# Walking a Nanobody Across a DUF6932 Family Protein

The target is a DUF6932 family protein from Alphaproteobacteria, and the binder is a nanobody; residues in each are numbered sequentially along the chain shown.

Target sequence: MAIPQFNQHGLLPEGVHDCTFLEAQAFLCSNEHRSAIWARLQRFLDWAAAFPRPAAFLIDGSYVTDKPLPNDVDVIVDVTSCSTEQQKQWFAVWAEQHEFAKLTFSVDFYPFAIGLGSDFSAFFQYVRIEEALRRGIAPTVRKGILKVAR

Starting nanobody sequence: DVQLVESGGGLVQAGGSLRVSCAASGRTFMIPAMGWFRQAPGKEREFVAAITWSRDRTYYADSVKGRFTISRDSAKNTVYLQMNSLKPEDTAVYYCAANTIGGHIDVGLPEQYNYWGQGTQVTVSS

Every structure and every verdict on binding below was computed from a modelled interface, not measured.

## CDR1 and CDR2: positions 29 and 54

The first mutant carried F29I, a substitution in the nanobody's CDR1 that exchanged an aromatic ring for a smaller, branched aliphatic chain. It was predicted to bind more weakly, so the parent sequence kept F29. Neither version settled into a pose the model trusted, so there were no reliable contacts with which to explain the drop.

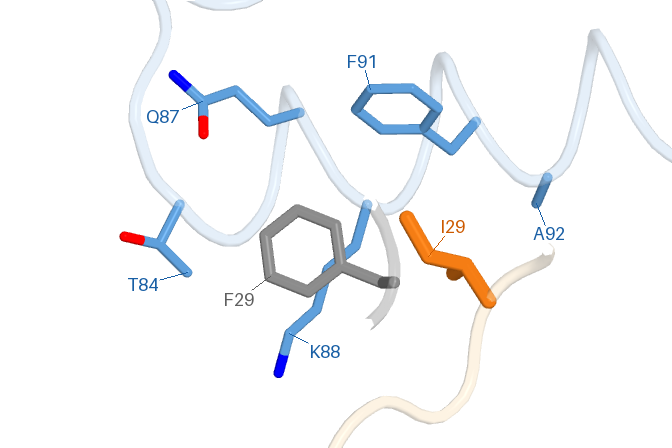
Close-up of F29I, with the old side chain in gray, the new one in orange, and the target's T84, Q87, K88, F91 and A92 in blue. Only one of the repeated predictions is pictured each time, with dashes for its possible hydrogen bonds; the text goes by what most predictions agree on, which may be fewer bonds.

The next substitution, S54Y, put a large aromatic phenol in CDR2 where the parent sequence had a small polar serine. The calculation disfavored it, and S54 stayed. Again the placement of both binders was uncertain, and the contacts could not say why tyrosine fared worse.

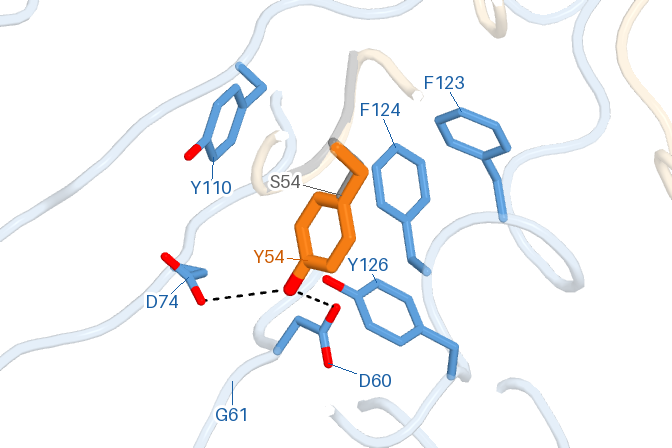
Close-up of S54Y, with the old binder laid onto the new pose and the target's D60, G61, D74, Y110, F123, F124 and Y126 drawn.

## CDR1 and CDR3 together

Four substitutions then went in at once: F29Q in CDR1 plus T100F + H104E + N114I in CDR3. Predicted affinity fell, and none of the four was kept. With no dependable pose before or after, the loss could not be assigned to any one of them. It was, however, the second mutant without F29 to be disfavored.

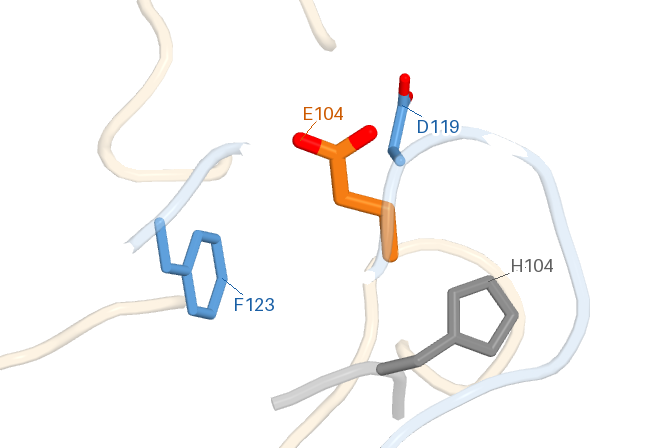
Close-up of H104E, with the old binder laid onto the new pose and the target's D119 and F123 drawn.

P32F replaced a compact proline in CDR1 with a large aromatic side chain. This mutant was predicted to bind far more tightly and became the new parent sequence. The model now had a confident pose, in which F32 lay against the target's F91 and W94, on a helix, and Y110 and P111, on a strand. A likely reason is that a big nonpolar ring suits this largely aromatic, nonpolar surface better than proline does.

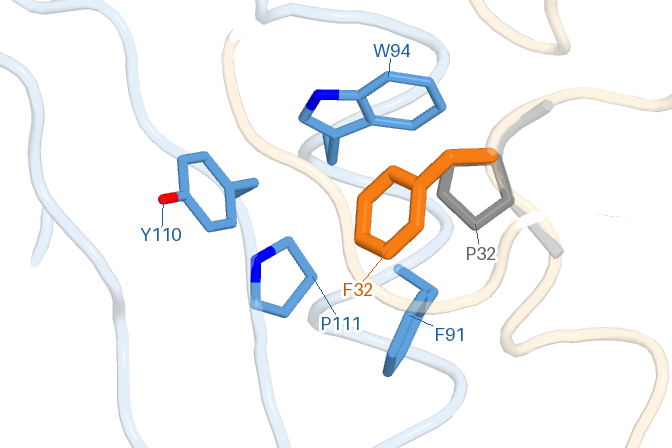
Close-up of P32F, with the target's F91, W94, Y110 and P111 drawn.

With F32 in place, the next mutant combined R27H in CDR1 with T100Y + G102T + I105L in CDR3. Binding was predicted to weaken severely, and the parent sequence stood. The confident pose was lost. In the parent sequence these four residues had done little at the interface: only G102 grazed the target's Y110, and the others held no lasting contact. The contacts therefore do not explain so large a fall, nor which substitution caused it.

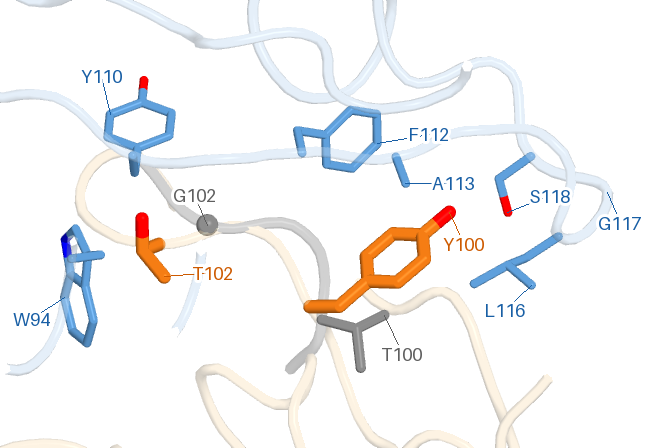
Close-up of T100Y and G102T, with the target's W94, Y110, F112, A113, L116, G117 and S118 drawn.

T100V, tested alone, exchanged a polar hydroxyl in CDR3 for a methyl group of similar size. Predicted affinity was essentially unchanged, and T100 was retained. Threonine had made no stable contact, whereas V100 rested against the target's I114. That added nonpolar contact was probably too small to matter.

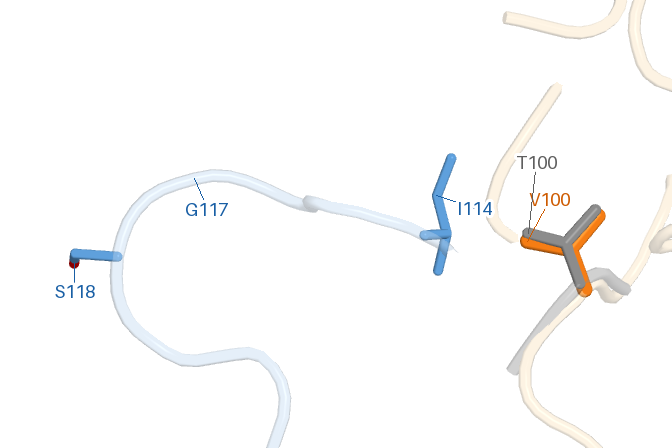
Close-up of T100V, with the target's I114, G117 and S118 drawn.

The following mutant joined F29L + F32R in CDR1 to G102D + H104R in CDR3. It was strongly disfavored by the calculation, and all four changes were dropped. The parent's F29 had covered the target's T84, Q87, K88 and F91, F32 had sat on its aromatic patch, and H104 had hydrogen-bonded to its D74. No trustworthy pose remained to show what replaced them. Placing a charged arginine where F32 met nonpolar rings may have contributed, but the four effects cannot be separated.

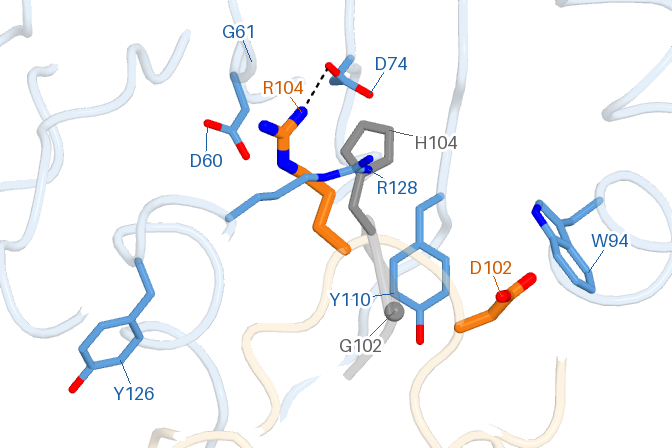
Close-up of G102D and H104R, with the target's D60, G61, D74, W94, Y110, Y126 and R128 drawn.

## CDR2 and the position 32 contact

D56G removed a negatively charged side chain from CDR2. The mutant was expected to bind about as well as the parent sequence, which was left as it was. Neither D56 nor G56 held a steady contact with the target, in keeping with the small effect. Elsewhere, R27 and D106 gained hydrogen bonds to the target's Q87 and Y126, while W53 lost its contact with W94; these shifts may have offset one another.

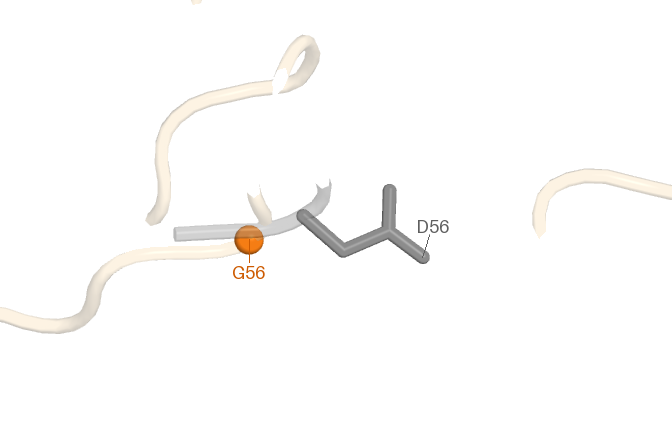
Close-up of D56G, where no target residue is close enough to be drawn.

Another combination brought together F32H in CDR1, R55G in CDR2, and I101A + H104T in CDR3. No real change in binding was predicted, so none was carried forward. H32 still touched the target's F91 and W94 but no longer Y110 or P111. G55 gave up light contacts with A95, E96 and E99, and T104 lost the hydrogen bond to D74 but met R128. Meanwhile A101 settled on F112, F123 and F124, and D106 gained contacts with R128 and the backbone of I129. Gains and losses may have balanced, though the mixture hides each substitution's share.

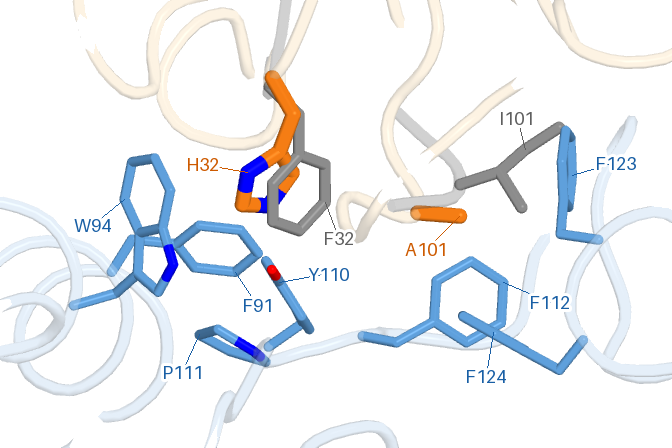
Close-up of F32H and I101A, with the target's F91, W94, Y110, P111, F112, F123 and F124 drawn.

F32L kept the side chain nonpolar but removed its ring. Predicted affinity rose, and L32 entered the parent sequence. The contacts do not readily account for this: leucine stayed on the target's F91 and W94 but gave up Y110 and P111. R27 did gain a hydrogen bond to Q87, yet the same bond had appeared in two mutants that were no better than their parent.

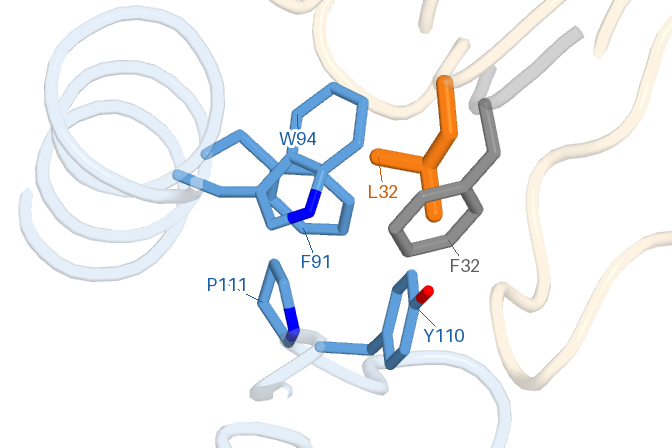
Close-up of F32L, with the target's F91, W94, Y110 and P111 drawn.

S54P put a rigid, nonpolar residue into CDR2 in place of serine. The calculation saw little difference, and S54 remained. P54 kept serine's contact with the target's W94 and added A95. D106 also gained polar contacts with Y126, R128 and the backbone of I129, but R55 and R57 lost their contacts with E99, and the backbone of G103 lost its hydrogen bond to Y110. This exchange of contacts plausibly explains the even result.

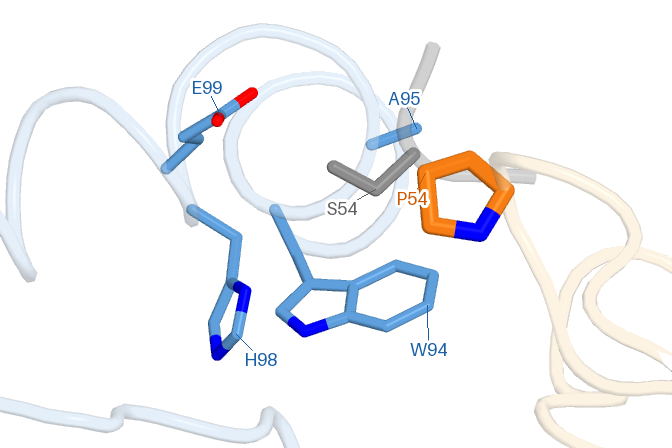
Close-up of S54P, with the target's W94, A95, H98 and E99 drawn.

## The CDR3 contact with the target's phenylalanines

L32F returned phenylalanine to CDR1 alongside N99G + I101K + G103F in CDR3. This mutant was predicted to bind far more weakly, and L32 stayed with the rest of the parent sequence. F32 regained the target's Y110 and P111, so contact was not lost there. I101, however, had covered F112, I114, D119, F123 and F124, and K101 kept only F123. A charged lysine probably suits that mostly nonpolar surface poorly, although N99G and G103F may share the blame.

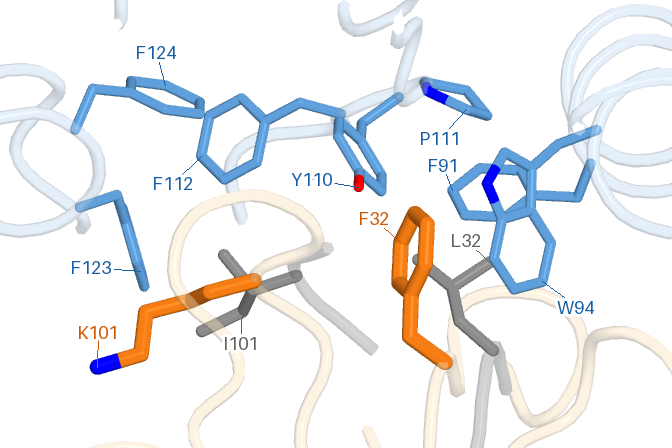
Close-up of L32F and I101K, with the target's F91, W94, Y110, P111, F112, F123 and F124 drawn.

I101V, on its own, shortened the same CDR3 side chain by one carbon. Predicted binding held level, and I101 was retained. V101 still lay against the target's F112, F123 and F124 while giving up I114 and D119. Keeping a nonpolar side chain on the phenylalanines was apparently enough.

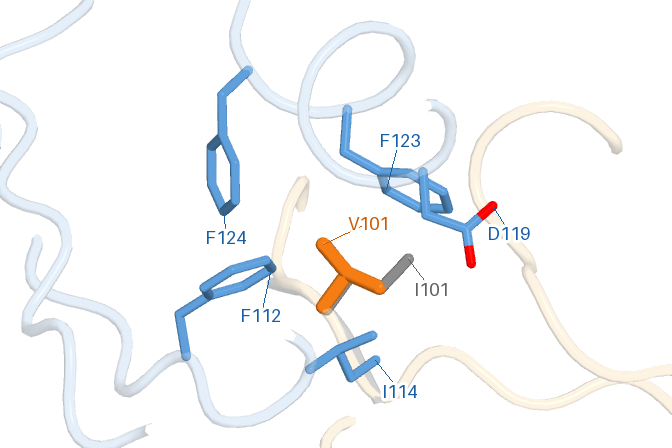
Close-up of I101V, with the target's F112, I114, D119, F123 and F124 drawn.

H104R introduced a longer, positively charged side chain in CDR3. The substitution was expected neither to help nor to hurt appreciably, and H104 stayed. Histidine had hydrogen-bonded to the target's D74; arginine formed salt bridges with D72 and D74 but also lay against R128. Attraction to the acids may have been offset by the nearby like charge.

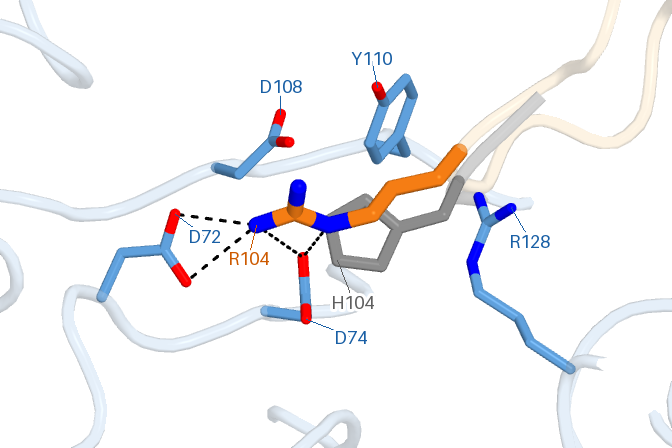
Close-up of H104R, with the target's D72, D74, D108, Y110 and R128 drawn.

Q112E gave a neutral CDR3 side chain a negative charge with almost no change in size. It was predicted to weaken binding, and Q112 was kept. Glutamine had only brushed the target's F123, and glutamate held no steady contact. So slight a loss of contact does not fully explain the result.

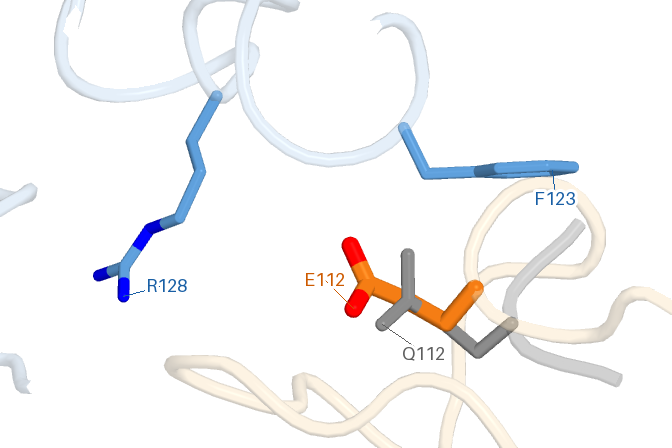
Close-up of Q112E, with the target's F123 and R128 drawn.

S54Y in CDR2 was then combined with I101E + E111V + Y113M in CDR3. Predicted affinity fell sharply, and the parent sequence was unchanged. The confident pose disappeared, along with I101's broad contact with the target's phenylalanines. A negative charge at 101 would be a poor match for that surface and for nearby D119, but the other three substitutions could also have done harm.

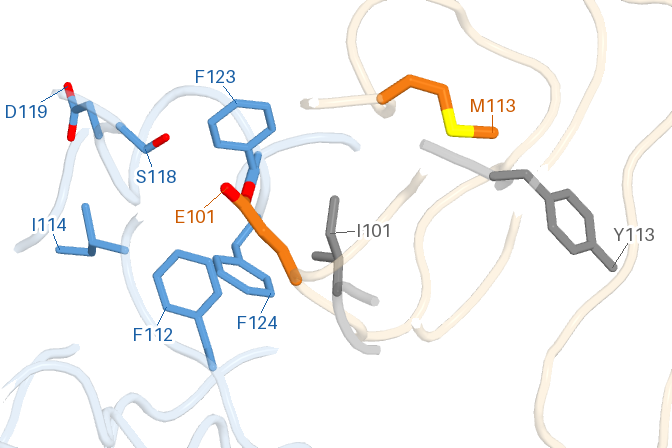
Close-up of I101E and Y113M, with the target's F112, I114, S118, D119, F123 and F124 drawn.

The next mutant combined L32F in CDR1, S54P in CDR2, and I101V + H104R in CDR3. It was predicted to bind more tightly, and all four substitutions were carried forward. F32 regained the target's Y110 and P111 while holding F91 and W94, P54 touched W94 and A95, and V101 covered F112, F120, F123 and F124. R104 now met R128 rather than D74. R55 formed a salt bridge with E99 as R57 lost its own. S54P, I101V and H104R had each been neutral alone, so the gain may depend on the combination; no single substitution can claim it.

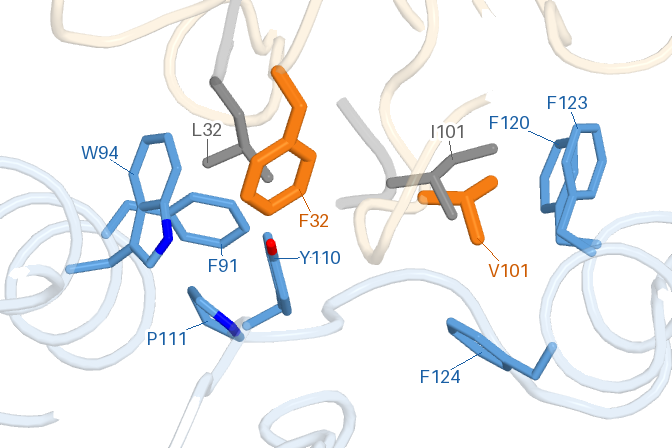
Close-up of L32F and I101V, with the target's F91, W94, Y110, P111, F120, F123 and F124 drawn.

## The complete interface

That last mutant was the best of the series, predicted to bind far more tightly than the starting nanobody, from which it differs by P32F + S54P + I101V + H104R.

Final nanobody sequence: DVQLVESGGGLVQAGGSLRVSCAASGRTFMIFAMGWFRQAPGKEREFVAAITWPRDRTYYADSVKGRFTISRDSAKNTVYLQMNSLKPEDTAVYYCAANTVGGRIDVGLPEQYNYWGQGTQVTVSS

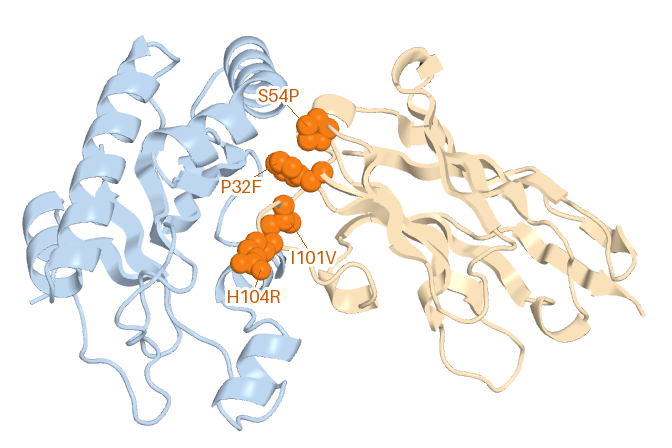
The whole final complex, with the target in pale blue, the binder in pale orange, and the side chains that differ from the start shown as orange spheres.

## What this target wants from a binder

The predictions favor a nonpolar side chain at binder position 32, facing the target's F91 and W94. Both phenylalanine and leucine served, and which is better seemed to depend on the rest of the sequence. Histidine was tolerated in one mixture, while arginine appeared only in a strongly disfavored one. Phenylalanine at 29, which covers T84, Q87, K88 and F91, is worth keeping: every mutant that replaced it fared worse, though only F29I was tested alone.

At 101, a small or medium nonpolar residue suits the target's F112, F123 and F124. Valine matched isoleucine, and alanine was tolerated in a mixture. Lysine and glutamate are best avoided there, with the caution that each came with other changes. At 54, serine and proline were both acceptable, whereas tyrosine was disfavored alone and in combination.

Charge has a place at the rim. R55 can pair with the target's E99, and D106 with R128, although D106 was never varied. Arginine at 104 was neutral alone and present in the best design, so it is permitted rather than proven helpful. Q112 is better left neutral than made acidic.